# Reshaping a nanobody against a Leptotrichia HTH cro/C1-type protein

The nanobody covers a largely hydrophobic surface on its target, an HTH cro/C1-type domain-containing protein from Leptotrichia. Helices supply leucine, methionine and isoleucine side chains, flanking loops add proline and phenylalanine, and polar residues lie alongside them.

Target: MMNLRKLKGKIIEKGYTAGQLAKKIGIGNTSMSYKMNQHKPFNLFEMKKIIELLDLSSEEIMNIFFS

Starting nanobody: DVQLVESGGGLVQAGGSLRVSCAASGRTSSILLVGWFRQAPGKEREFVAAIAVADGTTYYADSVKGRFTISRDSAKNTVYLQMNSLKPEDTAVYYCAAVTTVYDDDTGREYNYAYWGQGTQVTVSS

The two are predicted to dock like this:
């Protein structure tokens, strides 16, 4: 299961709100809220955008997506 | 469910090359990302490389960039890690993992889940 706590922490660290990130990855605020609360999965395009926009390190990719 | 089986590990001299494979079976259409990880004795598991299944985008740890190449054969549902210019520091058990989408019948929800293989030993002698 994705480590959404670490993802939320990284969003804040990079100076985004969840809504700003949602806009940049191309989803609505309601959809982002569902995904950040484990009601919907992120798809591949969204994961790739998250990696790019948050400039995730190797350790962060492991700890967020492969946990 | 998805099952992952690693193969191709072994003993190789420093400077040599080795290719490890990760064969996926089961609900392989649910796989979004496949990654390689490694764990040396007494160390934490670390990320090595990953590939996005649909379009082939790759990600690498800084320690392996330029030496390792991750690739995929979609017809065989197999992901490879070609390891060149091997160093003793690359000695580890290498694991593959797949990030998927799963459906939970009990809750009616979909979510992301990671499946892990059993690992294959790579030993680089000096």

Every structure and binding effect here is computed, not measured. Numbering runs sequentially along each chain rather than by an antibody scheme. Each mutant is made from the working design, the best so far, and succeeds it only if predicted to bind better.

## G35H

According to the prediction, the G35H mutant binds far worse than the starting design. Gly35 in CDR1 only grazes target Phe66, and histidine leaves no reliable model of the complex. The ring may lack room in this arrangement.

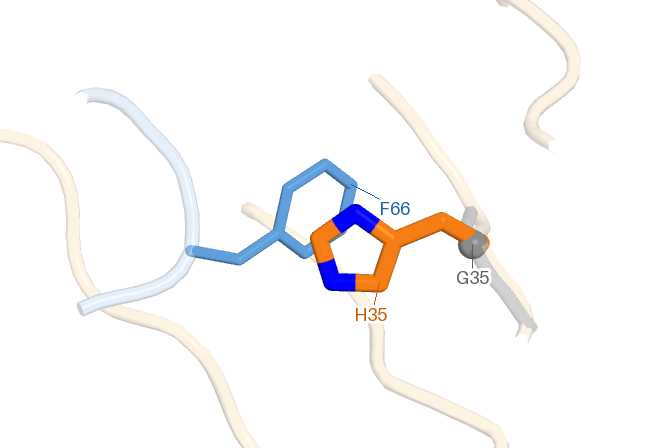
G35H overlaid on the earlier pose, with the old residue gray, the new one orange and target Phe66 blue. These views use one predicted model apiece and draw its polar contacts as dashes; a bond that most other predictions lack is treated as absent in the text.

## T101I

The binder bearing T101I is predicted to stick better than the starting design. Both side chains rest against target Pro41 from CDR3, but isoleucine, lacking a hydroxyl, probably suits the nonpolar ring better. T101I enters the working design.

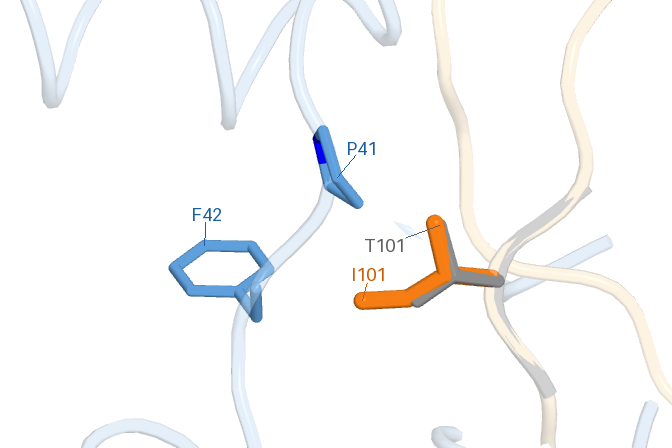
T101I beside target Pro41 and Phe42.

## L32I and Y59I

With L32I and Y59I, modelled binding appears greatly diminished. CDR1 position 32 lets go of target Asn43, Leu44 and Met47, while CDR2 position 59 moves from target Ile51 to Leu44 and Lys48. The binder shifts, and target Lys48 loses its salt bridge to binder Asp55 and hydrogen bond to Thr57, which plausibly adds to the cost.

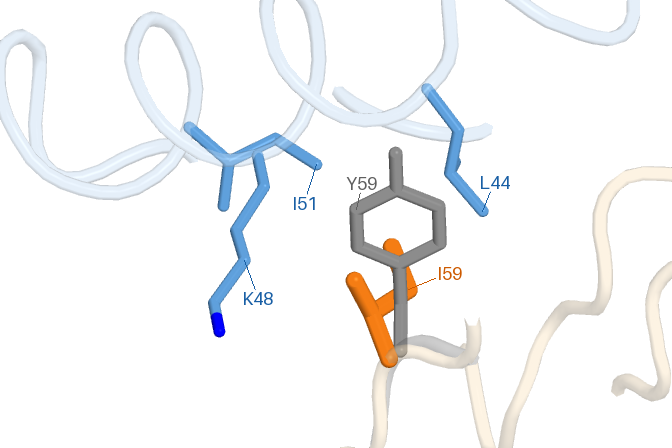
Y59I near target Leu44, Lys48 and Ile51, with the old binder overlaid on the new pose.

## L32M and R109S

The prediction has the L32M/R109S mutant binding worse than the working design. Met32 keeps leucine's partners, but serine in CDR3 gives up arginine's hydrogen bond and packing with target His39. Binder Val99 also leaves target Phe65. Losing His39 is a likely cause, though neither replacement is tested alone.

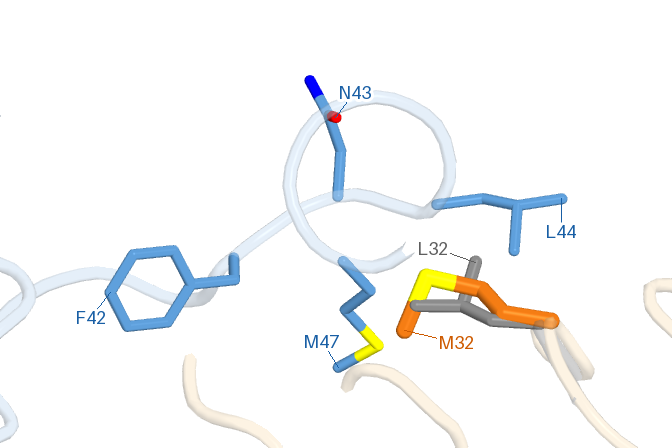
L32M among target Phe42, Asn43, Leu44 and Met47.

## Y59I

The binder bearing Y59I alone is expected to stick far worse. Position 59 again trades target Ile51 for Leu44 and Lys48, and binder Leu32 swaps its original partners for target Pro41. Binder Glu44 also approaches target Glu59, where the like charges may repel.

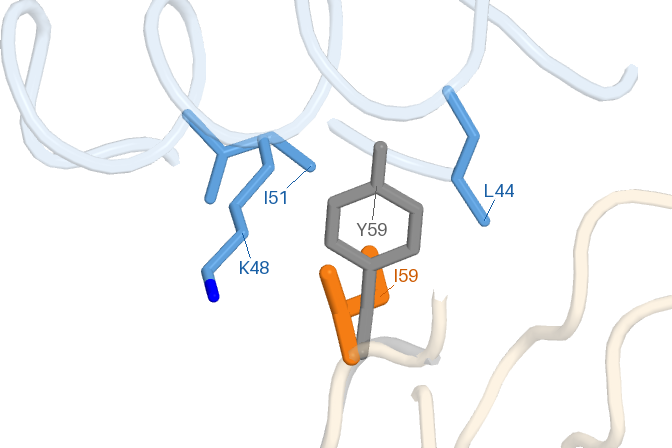
Y59I with target Leu44, Lys48 and Ile51, the old binder superposed on the new pose.

## G35H on the T101I background

In the presence of G35H, computed binding again appears sharply diminished. Glycine's light touch on target Phe66 gives way to an uncertain complex, so binder Ile101 does not offset the replacement.

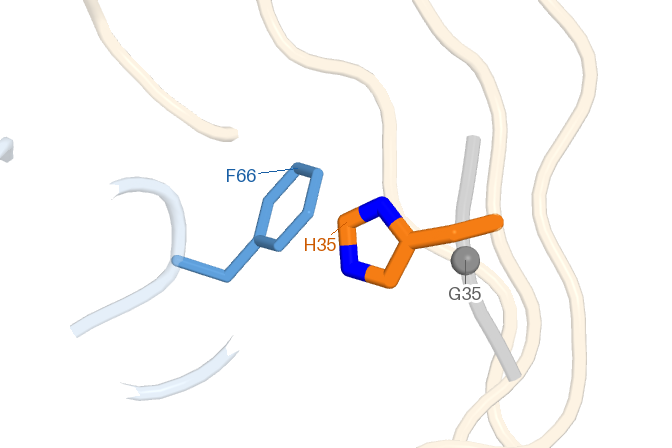
G35H next to target Phe66.

## Y59L and I101T

According to the prediction, the Y59L/I101T mutant binds far worse. Leu59 scarcely reaches target Ile51, against which tyrosine sits, and Thr101 still meets target Pro41 but undoes the earlier gain. Both changes may contribute.

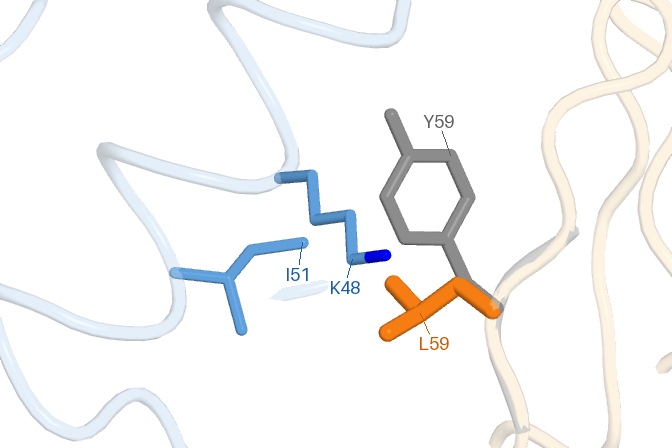
Y59L near target Lys48 and Ile51, with the old binder overlaid on the new pose.

## L33Y, Y113F and A114D

The binder bearing L33Y, Y113F and A114D is predicted to stick far worse, and cannot be placed reliably. In the working design, Leu33 contacts target Leu44 and Phe66, binder Ala114 also meets Phe66, and binder Tyr113 brushes target Met1. Extra bulk or a charge beside Phe66 could disrupt this hydrophobic cluster.

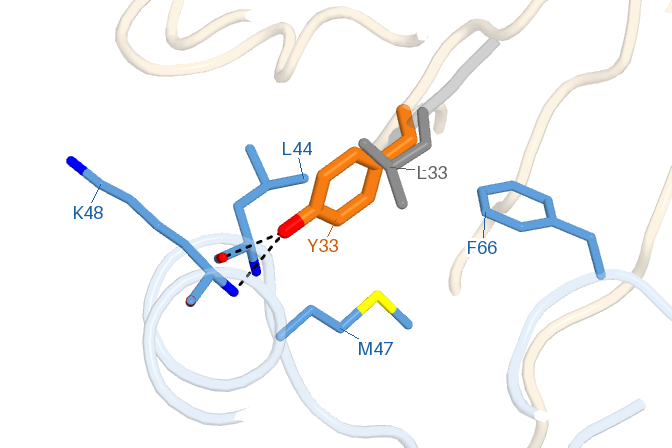
L33Y among target Leu44, Met47, Lys48 and Phe66.

## Y59Q

With Y59Q, predicted binding appears greatly diminished, and no dependable pose emerges. Polar, flexible glutamine is probably a poor substitute for an aromatic ring against target Ile51.

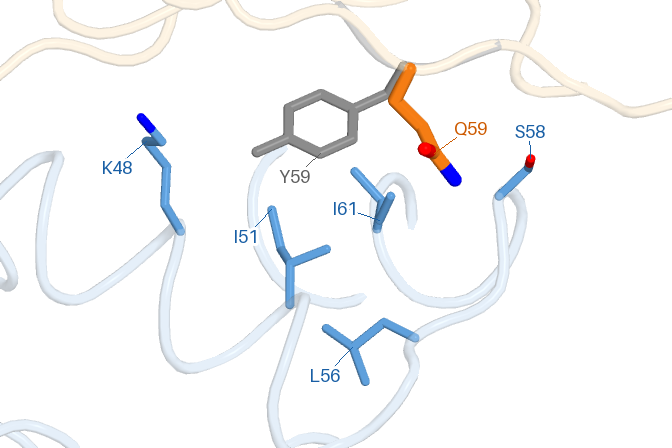
Y59Q overlaid on the earlier pose, near target Lys48, Ile51, Leu56, Ser58 and Ile61.

## L33I, Y59G and V99K

The L33I/Y59G/V99K mutant is computed to bind far worse, with its placement unresolved. Ile33 is a conservative change, but glycine removes the side chain that meets target Ile51. Lysine brings a charge where valine touches target Met47, Phe65 and Phe66. Either of these last two could explain the loss.

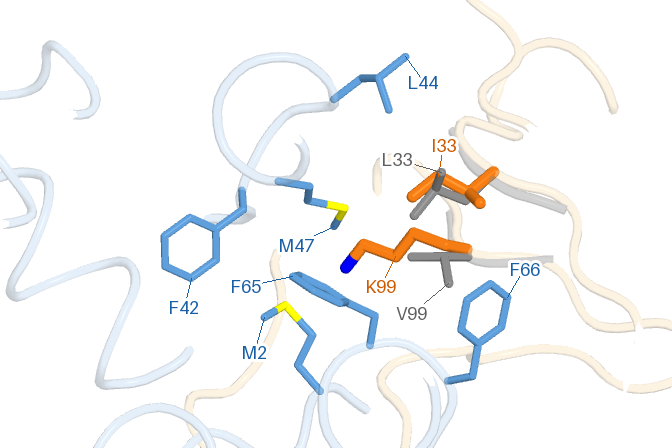
L33I and V99K overlaid on the earlier pose, with target Met2, Phe42, Leu44, Met47, Phe65 and Phe66.

## V99L and Y113R

The binder bearing V99L and Y113R is expected to stick about as well as the working design. Leu99 keeps valine's three hydrophobic partners, and Arg113 loses only a marginal contact with target Met1. Binder Leu32 and Asn112 release target Leu44 and Met47, respectively, without evident net cost. Neither replacement is kept.

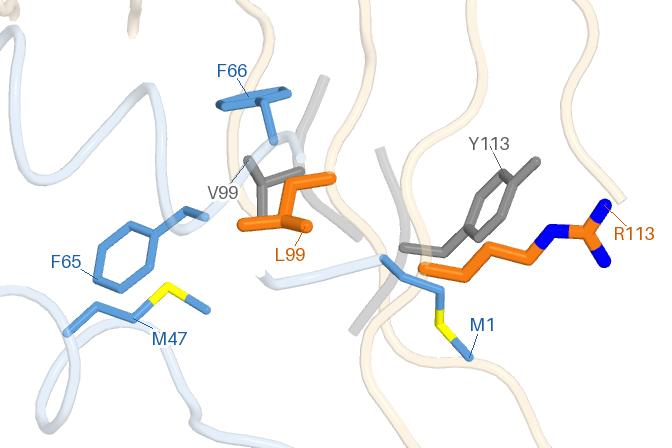
V99L and Y113R with target Met1, Met47, Phe65 and Phe66.

## L33I

In the presence of L33I, modelled binding appears essentially unaffected. Isoleucine, similar in size and hydrophobicity, preserves the contacts with target Leu44 and Phe66. The working design retains leucine.

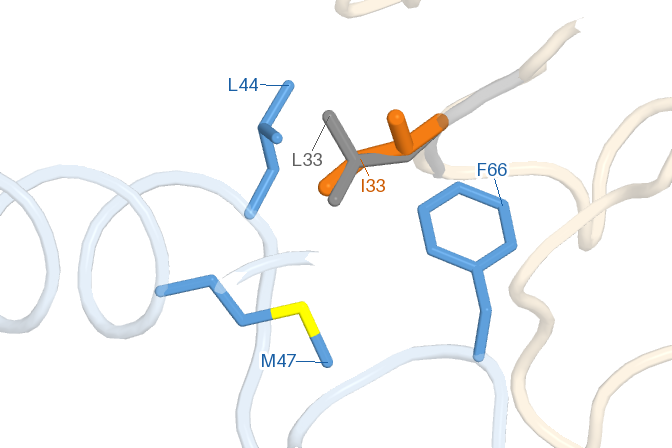
L33I beside target Leu44, Met47 and Phe66.

## G35D

According to the prediction, the G35D mutant binds far worse, and it yields no trustworthy complex. Where glycine skims target Phe66, aspartate would set a carboxylate against a nonpolar ring, probably shedding water without compensation.

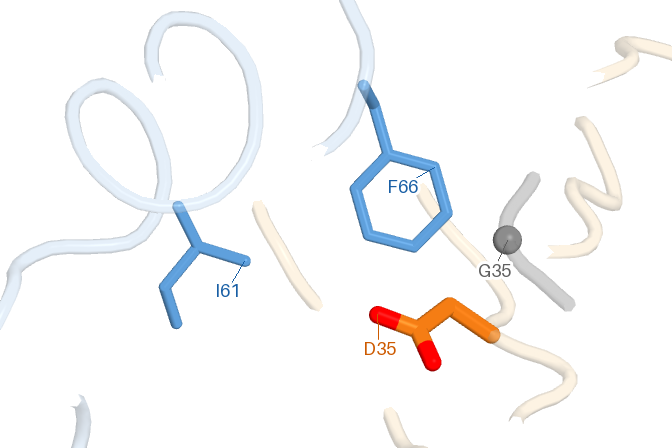
G35D near target Ile61 and Phe66.

## L33Y and Y59R

The binder bearing L33Y and Y59R is predicted to stick far worse, with no settled orientation. Tyrosine may crowd leucine's site at target Leu44 and Phe66, while arginine brings charge toward target Ile51. Their effects cannot be separated here.

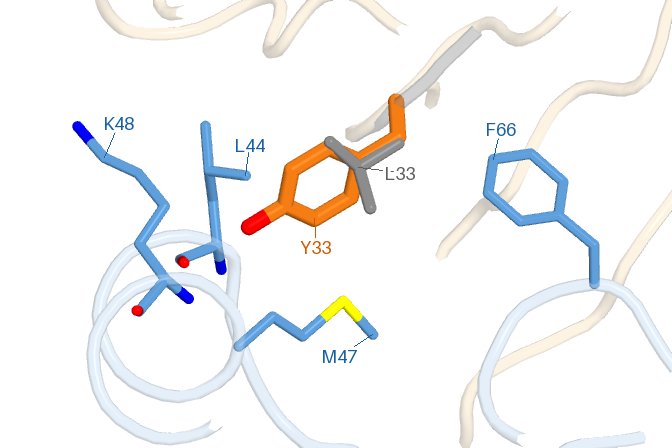
L33Y overlaid on the earlier pose, among target Leu44, Met47, Lys48 and Phe66.

## G35H and Y59I

With G35H and Y59I together, predicted binding appears enhanced, although each alone is strongly unfavorable. In a shifted pose, His35 lies against target Met62 and Phe66, where glycine hardly reached the latter. Ile59 extends tyrosine's contact with target Ile51 to Leu44, Met47 and Lys48. Binder framework residues Glu44, Arg45 and Glu46 meet target Glu59, Met62 and Ser58, respectively, while binder Leu32 disengages.

A plausible reading is that the smaller residue at 59 permits a pose with room for histidine, which in turn supports that pose. Both replacements join the working design.

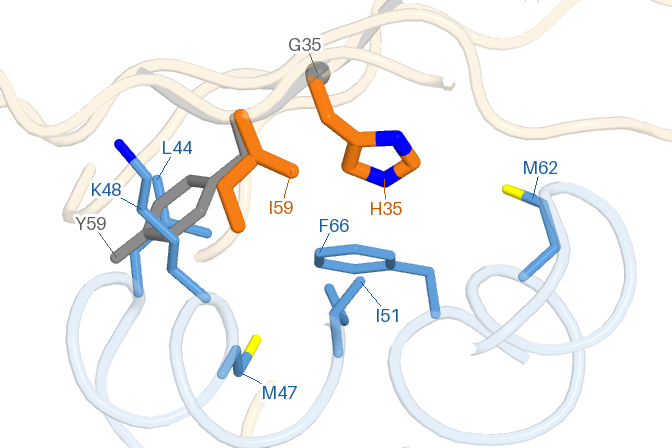
Y59I and G35H with target Leu44, Met47, Lys48, Ile51, Met62 and Phe66, the old binder overlaid on the new pose.

## R109H and E110L

The prediction has the R109H/E110L mutant binding worse than the new working design. Arg109 hydrogen-bonds to the backbone of target Asn37 and Gln38 and leans on His39, whereas histidine only touches Gln38. Binder position 110 moves its backbone hydrogen bond from target His39 to Gln38, and its packing from Lys40 to Pro41. Binder Asn112 and Glu44 lose target Pro41 and Glu59, respectively. The altered loop pairing may be to blame.

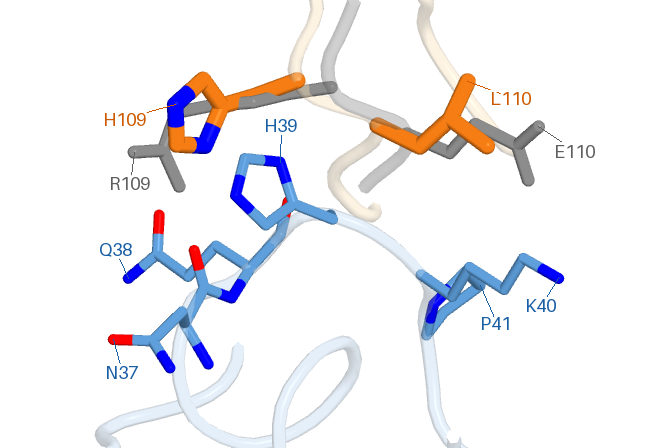
E110L and R109H along target Asn37, Gln38, His39, Lys40 and Pro41.

## A52P

The binder bearing A52P is expected to stick far worse, and its docking becomes uncertain. Ala52 in CDR2 sits against target Leu44. Proline, with its constrained backbone and missing amide hydrogen, may distort this segment.

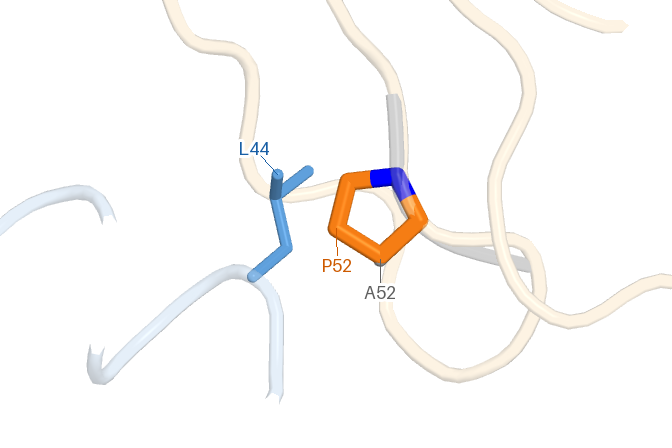
A52P overlaid on the earlier pose beside target Leu44.

## L32I, T58F and R109H

In the presence of L32I, T58F and R109H, computed binding appears enhanced. Binder position 32 has no stable contact before or after, and position 58 keeps its backbone hydrogen bond to target Lys48. His109 retains packing with target His39 but lacks arginine's hydrogen bonds. These contacts do not explain the gain, and no single replacement can take credit. All three are kept.

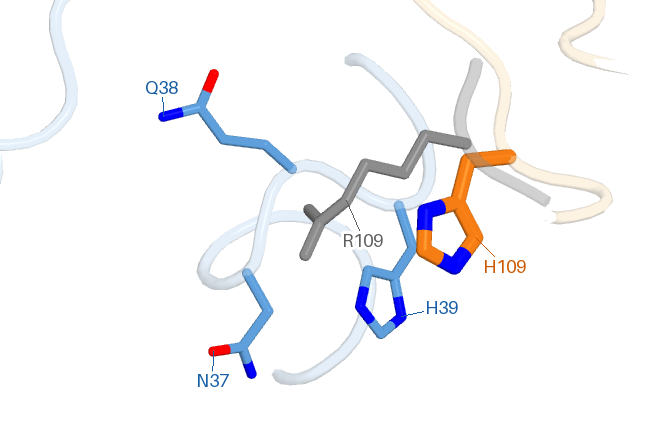
R109H near target Asn37, Gln38 and His39.

## What this target wants from a binder

The best design carries L32I, G35H, T58F, Y59I, T101I and R109H. It has a confidently modelled interface and is predicted to bind far better than the starting nanobody.

Final nanobody: DVQLVESGGGLVQAGGSLRVSCAASGRTSSIILVHWFRQAPGKEREFVAAIAVADGTFIYADSVKGRFTISRDSAKNTVYLQMNSLKPEDTAVYYCAAVTIVYDDDTGHEYNYAYWGQGTQVTVSS

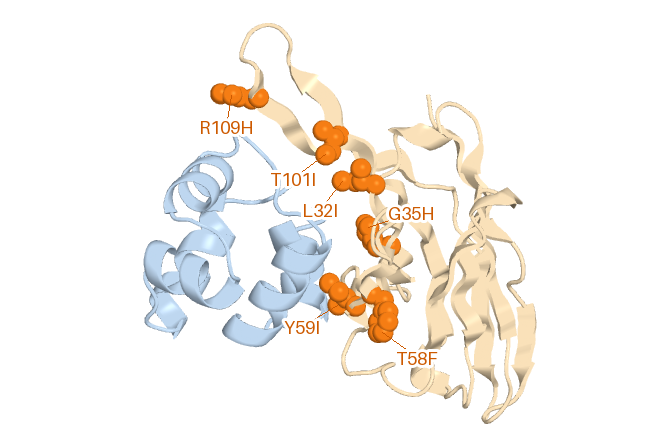
The final complex, with the target pale blue, the binder pale orange and side chains that differ from the start as orange spheres.

The predictions favor close, uncharged cover over the target's hydrophobic face. Binder position 33 takes leucine or isoleucine against target Leu44 and Phe66, binder Ala52 adjoins Leu44, and framework Phe37 and Phe47 cover target Met62. Binder positions 35 and 59 are best chosen together: glycine works with tyrosine, histidine with isoleucine does better, and the mixed pairs fare far worse.

Along the target's His39 to Pro41 loop, the predictions favor arginine or histidine at binder position 109, with Glu110 retained. Isoleucine at 101 helps in the early pose, although it has no steady contact in the final one.

They disfavor aspartate at binder position 35, proline at 52 and glutamine at 59. Tyrosine at 33, charge at 59, 99 or 114, serine at 109 and leucine at 110 also warrant caution, though each appears only alongside other replacements.